# Nanobody variants against a stress-response A/B barrel protein

The starting design is a 126-residue nanobody with no reliably predicted position on its target, a stress-response A/B barrel domain-containing protein from Actinomycetota. All structures and binding effects described here come from structure prediction, not from laboratory experiments.

Target: MNTPGSIVHVVMTQWRADAPSEAFAEIKAIIGRFQAEIPGIVSVVEGASVSTEGLESGFEWALVVTFESKAARDGYLDHPTHLPVAALIGKWAERVVVFDLSA

Starting design: EVQLVESGGGLVQPGGSLRLSCAASGRKLSALGNAWYRQAPGKGRELVAGINLEDNTYYADSVKGRFTISRDNAKNTLYLQMNSLRPEDTAVYYCAAGHPYIFRLRGARASDFQYWGQGTLVTVSS

A model of the two together, with the target as the first chain:
């Protein structure tokens, strides 16, 4: 369900071979707090690929956050609840793709 | 709008010290990869020092042991402490910030940084 000015923020990662399961558990736990703690989030979904097509090009995991507005997305990028996830992704991802679209 | 504003440049004698500051607005530096670049006359921009979201630091070999990068998150300000300055350190120094997923500041390319200051001139001369 989209309103005028909604933003869909898509992050995909390919993880380093040595990324520990504790990092994934921590990322998931923090993301679980996003909607309660960060203003303007419509929905949050994260998970491993379940595609049967084999077209992931090595990407393993995605985070999709829908914001009600550009302002909400901008606030999220600097929000203290989000920053630890950005740091963990920066530490443990081999590749990261970020794609924002208007919905 | 994101803005990066450098200050603290000037004329200094060889062996002297300067501290450069980069005040940021519009985004938190702690949410970005941060770096200092420099450009000497007739040369390209050179990565001098970098700091990532985890506070891991990187230094060009030519400045190791003499320069220290740091960040004050409360003031949203990036610093470069420059000690034991040499004439070859003469350059325009630029503050730069890029996306939060810069993984290796050593070898990071200038194209990895979206935001740039206007530069501050450092002249090391007797």
């Amino acid at each position: 369900m989209n309103t005028p000015g909604s933003i869909v923020h898509v992050v995909m990662t390919q993880w380093r071979a040595d990324a520990p399961s504790e990092a994934f558990a921590e990322i998931k736990a923090i993301i679980g707090r996003f909607q309660a703690e960060i203003p303007g989030i419509v929905s949050v979904v994260e998970g491993a690929s379940v595609s049967t097509e084999g077209l992931e090009s090595g990407f393993e995991w995605a985070l999709v956050v829908t914001f009600e507005s550009k302002a909400a997305r901008d606030g999220y990028l600097d929000h203290p609840t989000h920053l630890p996830v950005a740091a963990l992704i920066g530490k443990w991802a081999e590749r990261v793709v970020v794609f924002d679209l208007s919905a | 709008e994101v803005q990066l504003v450098e200050s603290g440049g000037g004329l200094v004698q060889p062996g002297g010290s300067l501290r450069l500051s980069c005040a940021a607005s519009g985004r938190k530096l702690s949410a970005l990869g941060n770096a200092w670049y420099r450009q000497a006359p007739g040369k390209g921009r050179e990565l001098v020092a970098g700091i990532n979201l985890e506070d891991n630091t990187y230094y060009a070999d030519s400045v190791k042991g003499r320069f220290t990068i740091s960040r004050d998150n409360a003031k949203n300000t990036l610093y470069l402490q420059m000690n034991s300055l040499r004439p070859e350190d003469t350059a325009v120094y630029y503050c730069a910030a890029g996306h939060p997923y810069i993984f290796r500041l050593r070898g990071a390319r200038a194209s990895d940084f979206q935001y740039w200051g206007q530069g501050t001139l450092v002249t090391v001369s007797s």

Each step mutates the incumbent, the best binder so far. Residues are numbered sequentially along each chain, not by an antibody scheme.

Step 1. Arg27Tyr replaces a positive CDR1 side chain, whose contacts are unknown, with an aromatic one. True or false: predicted binding changes very little. Result: False; it deteriorates. Neither design has a dependable pose to explain why, and the start remains the incumbent.

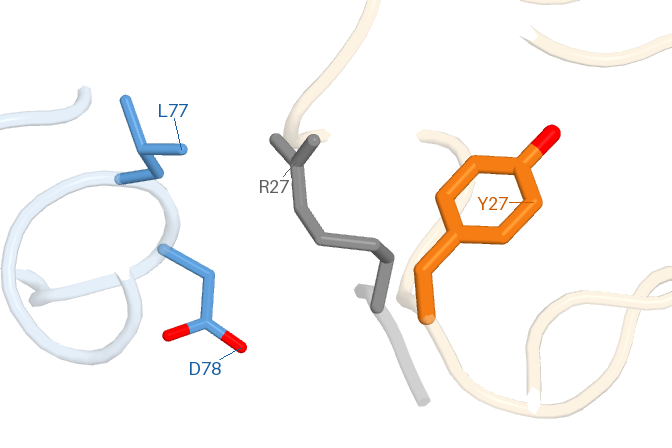
Arg27Tyr beside target Leu77 and Asp78, with the old side chain gray, the new one orange and target residues blue. Throughout, dashed lines are the polar contacts of just the one model drawn; the text follows the consensus of the predictions, so the two can differ.

Step 2. Arg27Gly+Pro100Leu+Tyr101Asn removes a charge from CDR1 and two rings from CDR3, none with known partners. Does it compromise predicted binding? Result: Yes. The binder still finds no settled position, and the loss cannot be assigned to any one mutation.

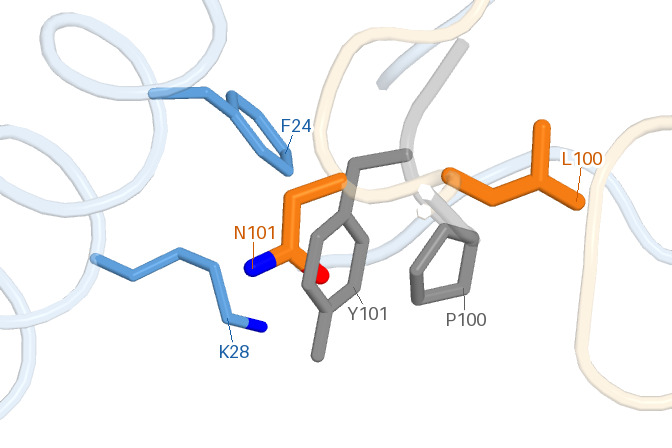
Tyr101Asn and Pro100Leu with target Phe24 and Lys28, the old binder laid onto the new pose.

Step 3. Asn56Glu puts a negative charge at a CDR2 position with no established contacts. Would the binder be expected to bind better or worse? Result: Far better, and Glu56 is carried forward. The binder now has a credible pose, yet Glu56 makes no consistent contact with the target, so its effect may be indirect.

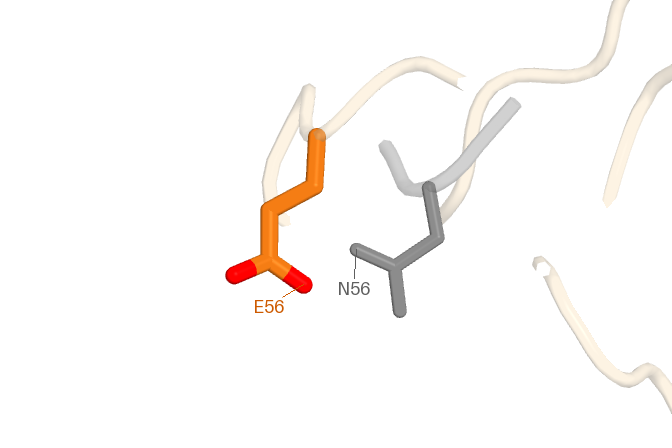
Asn56Glu, with no target residue near enough to draw.

Step 4. Arg27His replaces an arginine that now lies against target Asp78 and forms a salt bridge with it. True or false: modelled binding hardly changes. Result: False; it deteriorates sharply, and the pose becomes uncertain. Histidine, shorter and mostly neutral, probably cannot maintain the charge pair.

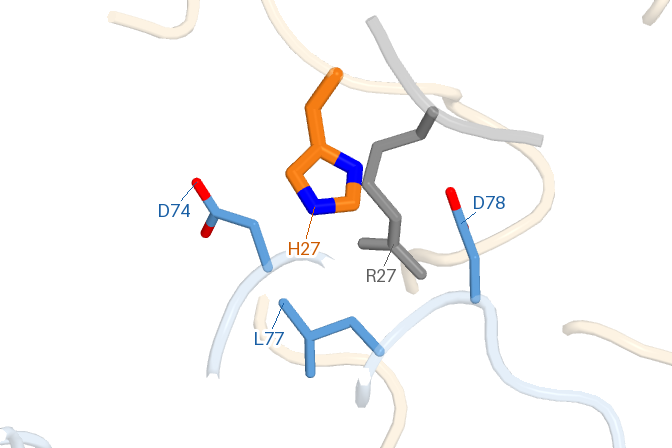
Arg27His with target Asp74, Leu77 and Asp78.

Step 5. Arg27His+Ser30Asp+Glu54Arg alters the partner of target Asp78, a serine grazing target Leu83 and a glutamate resting on target Ala87. Does it compromise predicted binding? Result: Yes, severely, leaving no reliable pose. Arg27His does comparable harm alone, so this says little about the other two mutations.

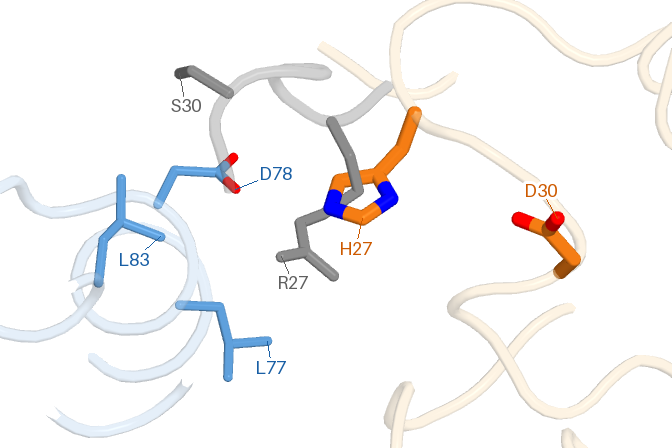
Arg27His and Ser30Asp with target Leu77, Asp78 and Leu83.

Step 6. Binder Ala31 sits against target Asp78, and Leu53 against target Ala87. Tyr101 contacts target Val11, Ala86, Ile89, Val96 and Val98 and hydrogen-bonds to target His82. Is predicted binding better or worse after Ala31Asp+Leu53Gln+Tyr101Val? Result: Much worse, with no clear placement. Valine may be too small to span the hydrophobic patch, and Asp31 may repel target Asp78.

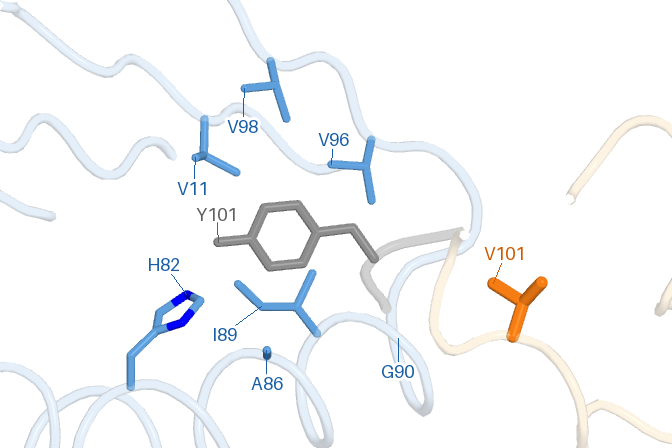
Tyr101Val, laid onto the incumbent's pose, with target Val11, His82, Ala86, Ile89, Val96 and Val98.

Step 7. Arg27Asn+Ala31Asp+Pro100Thr changes two neighbours of target Asp78 and a proline lying on target Ala86. True or false: computed binding stays about the same. Result: False; it falls steeply, and the binder loses its defined position. Removing a positive charge while adding a negative one near that aspartate is a plausible cause, as is losing proline's rigidity.

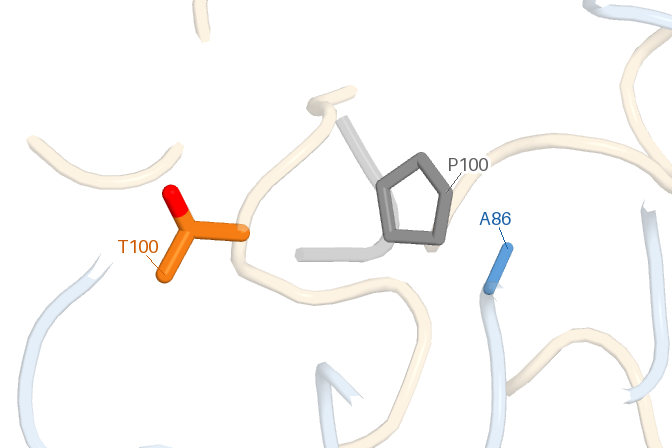
Pro100Thr with target Ala86, the variant laid onto the incumbent's pose.

Step 8. Leu53Ile moves the branch point of a side chain touching target Ala87. Does it compromise predicted binding? Result: Yes, greatly, and no dependable pose remains. Branching nearer the backbone may disturb CDR2 in this particular sequence, but the contacts do not explain so large an effect.

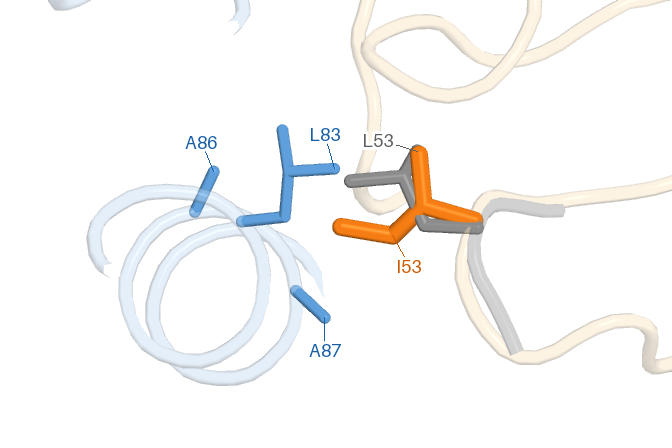
Leu53Ile, laid onto the incumbent's pose, with target Leu83, Ala86 and Ala87.

Step 9. Leu53Arg+Tyr101Arg+Ile102Leu replaces the leucine on target Ala87, the tyrosine on the hydrophobic patch and an isoleucine just brushing target Val96. Would modelled binding be better or worse? Result: Far worse, without a convincing pose. Burying two charged arginines against nonpolar surface is probably costly.

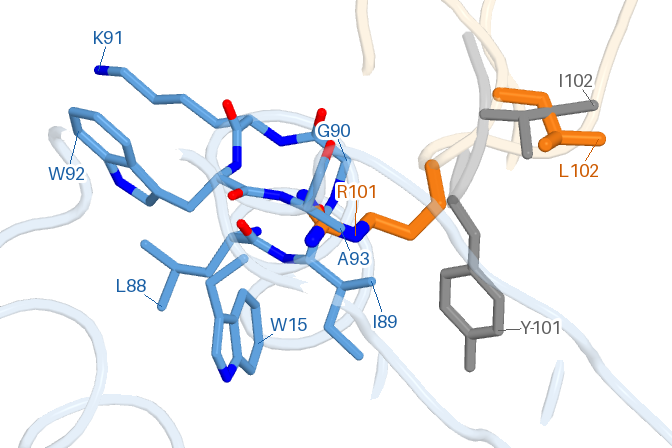
Tyr101Arg and Ile102Leu, laid onto the incumbent's pose, with target Trp15 and Leu88 through Ala93.

Step 10. Binder Glu54 touches target Ala87, Tyr101 covers the patch and bonds to target His82, and Arg104 hydrogen-bonds to the backbone of target Ala93 and Glu94. True or false: Glu54Ile+Tyr101Phe+Arg104His changes predicted binding very little. Result: False; it deteriorates badly, and the placement becomes doubtful. Losing the tyrosine hydroxyl or the glutamate's charge might matter, but the effects cannot be separated.

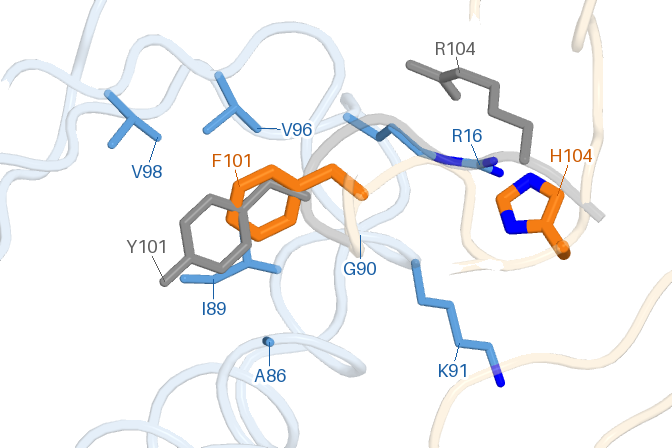
Tyr101Phe and Arg104His with target residues including Arg16, Ala86, Ile89, Val96 and Val98.

Step 11. Leu53Ile+Phe103Tyr+Arg104Asp changes the leucine on target Ala87, a phenylalanine skimming target Gly90 and the arginine bonded to the target backbone. Does it compromise predicted binding? Result: No, it is an improvement, and all three mutations enter the incumbent. Ile53 touches target Ala86 and Ala87, Tyr103 lies on target Gly90 and Lys91, and Asp104 has no lasting contact. Ala31 gains target Leu83, while Tyr101 gains target Gly90 but loses target Val11, Val98 and the His82 bond. Broader packing along the helix may outweigh those losses. Since Leu53Ile alone is harmful, its effect apparently depends on the accompanying mutations.

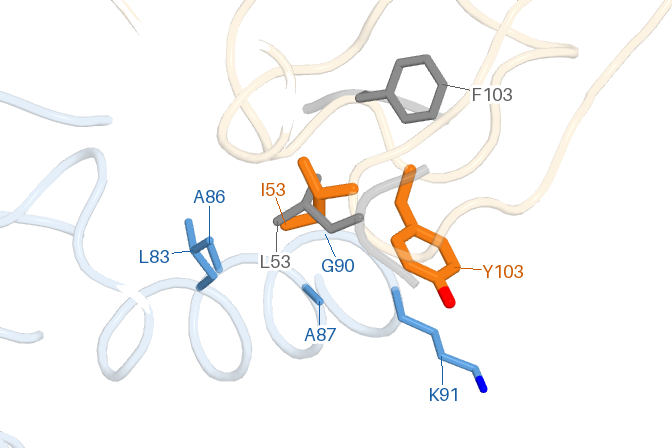
Leu53Ile and Phe103Tyr with target Leu83, Ala86, Ala87, Gly90 and Lys91.

Step 12. Ala31Met+Tyr101Val+Tyr103Leu enlarges the alanine against target Asp78 and Leu83 and removes two rings, one on target Ala86, Ile89, Gly90 and Val96, the other on target Gly90 and Lys91. True or false: modelled binding barely moves. Result: False; it drops heavily, with no trustworthy pose. Branched aliphatic side chains may cover this surface less well than flat rings.

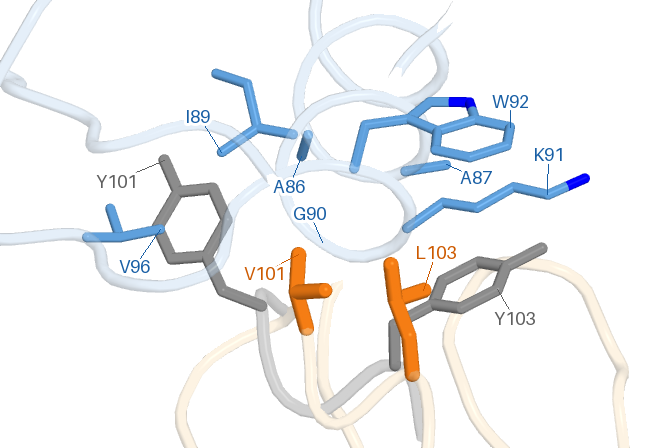
Tyr101Val and Tyr103Leu, laid onto the incumbent's pose, with target Ala86, Ile89, Gly90, Lys91 and Val96.

Step 13. Arg27Gly+Glu54Asp+Tyr101Met affects the arginine on target Leu77 and Asp78, the glutamate on target Ala87 and the tyrosine on the patch. Does it compromise computed binding? Result: Yes, by a wide margin, and the pose is unresolved. Glycine cannot form the salt bridge, which may be enough to account for the loss, though the other mutations could contribute.

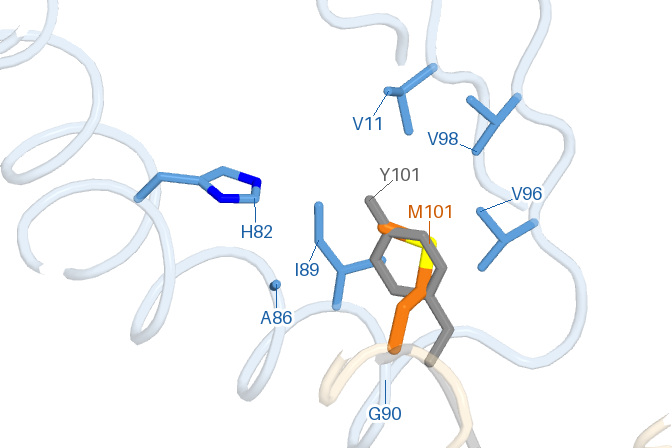
Tyr101Met with target Val11, His82, Ala86, Ile89, Gly90, Val96 and Val98.

Step 14. Glu54Tyr+Tyr101His+Tyr103Phe changes the residues facing target Ala87, the patch, and target Gly90 and Lys91, respectively. Is binding expected to be better or worse? Result: Much worse, with no secure placement. Histidine may be too small and polar for the patch, or Tyr54 too bulky beside the helix.

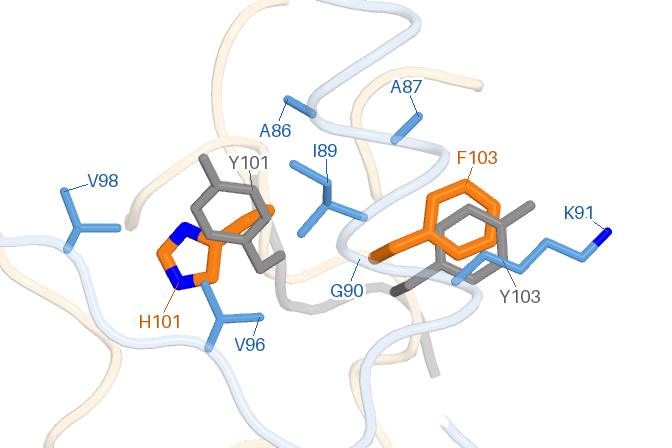
Tyr101His and Tyr103Phe with target residues including Ala86, Ile89, Gly90, Lys91 and Val96.

Step 15. Ala31Tyr+Tyr103Asp+Ala110Glu replaces the alanine on target Asp78 and Leu83, the ring on target Gly90 and Lys91, and a CDR3 alanine with no regular partner. True or false: predicted binding changes very little. Result: False; it deteriorates greatly, and the pose is no longer clear. Aspartate could in principle pair with the lysine, but probably cannot replace the ring's packing. Tyr31 may also crowd its site.

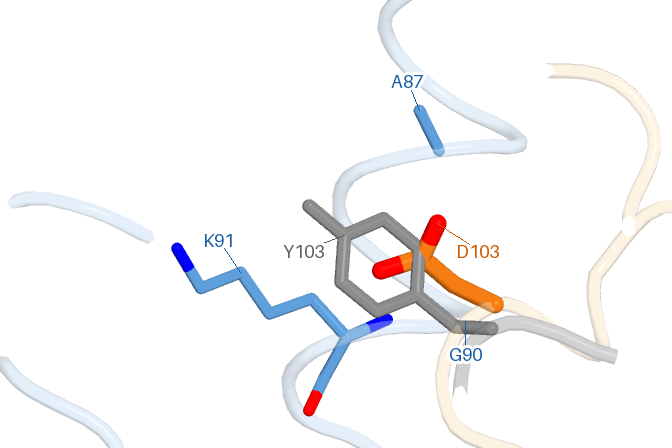
Tyr103Asp with target Ala87, Gly90 and Lys91.

Step 16. Tyr103Phe+Leu105Phe+Ala108Val removes the hydroxyl from the ring on target Gly90 and Lys91 and enlarges two CDR3 residues lacking stable target contacts. Does it compromise modelled binding? Result: No, it improves it, and this variant becomes the incumbent. Phe103 keeps both partners, while Tyr101 trades target Gly90 for Val98. Phe105 and Val108 still do not engage the target, so any contribution from them may come through loop shape.

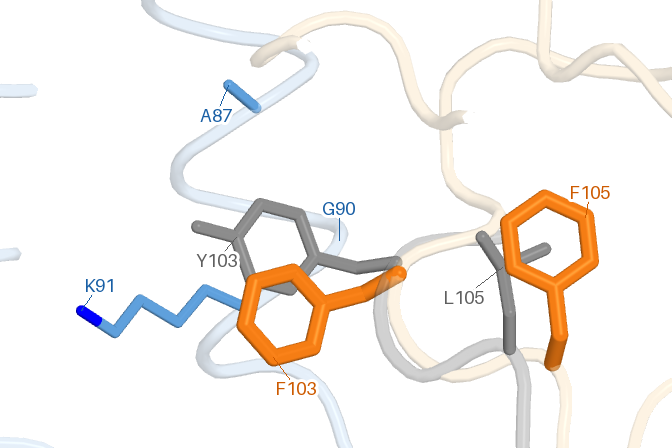
Tyr103Phe and Leu105Phe with target Ala87, Gly90 and Lys91.

Step 17. Ala31Tyr+Glu56Asn+Phe103Tyr changes the alanine on target Asp78 and Leu83, a glutamate without a target partner, and the ring on target Gly90 and Lys91. Would predicted binding be better or worse? Result: Far worse. Tyr31 keeps both neighbours and hydrogen-bonds to the backbone of target Asp78, Tyr103 adds target Ala87, Ile53 adds target Leu83, and Asn56 remains unengaged. However, binder Arg27 and Lys28 lose their packing against target Asp78, Lys28 loses its backbone hydrogen bond there, and binder Arg106 approaches the like-charged target Arg16. Tyr31 may displace CDR1, and undoing the beneficial Asn56Glu may cost as well.

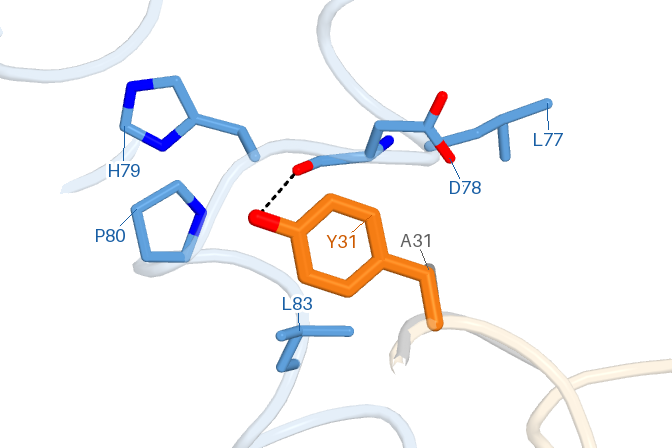
Ala31Tyr with target Leu77, Asp78, His79, Pro80 and Leu83.

The best design overall comes from step 16 and carries Leu53Ile+Asn56Glu+Arg104Asp+Leu105Phe+Ala108Val. It is predicted to bind far better than the start, with moderate confidence in the interface.

Final design: EVQLVESGGGLVQPGGSLRLSCAASGRKLSALGNAWYRQAPGKGRELVAGINIEDETYYADSVKGRFTISRDNAKNTLYLQMNSLRPEDTAVYYCAAGHPYIFDFRGVRASDFQYWGQGTLVTVSS

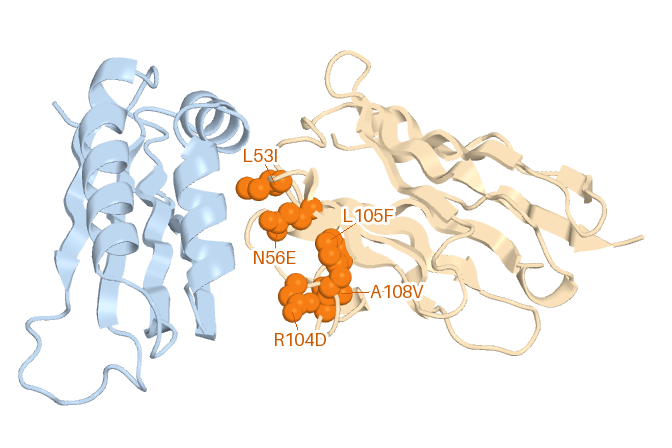
The final complex, with the target pale blue, the binder pale orange and side chains that differ from the start as orange spheres.

The predictions favor a binder that follows the target's helical surface from Asp78 to Lys91 and reaches the adjoining strand. In CDR1, they favor Arg27 for its salt bridge to target Asp78, supported by the Lys28 backbone and a small Ala31 against target Asp78 and Leu83. In CDR2, nonpolar Ile53 covers target Ala86 and Ala87, with Glu54 also on the latter. In CDR3, Pro100 rests on target Ala86, Tyr101 spans target Ala86, Ile89, Val96 and Val98, and an aromatic ring at 103 lies over target Gly90 and Lys91. Glu56 is favored despite having no consistent contact, and it is the only gain traced to a single mutation.

The predictions disfavor replacing Arg27 or introducing Ile53 without its accompanying CDR3 mutations. They also disfavor large or acidic residues at 31, polar ones at 53, nonaromatic ones at 103, and every tested replacement of Glu54, Pro100 or Tyr101, although these lessons rest on combined mutations and are less certain.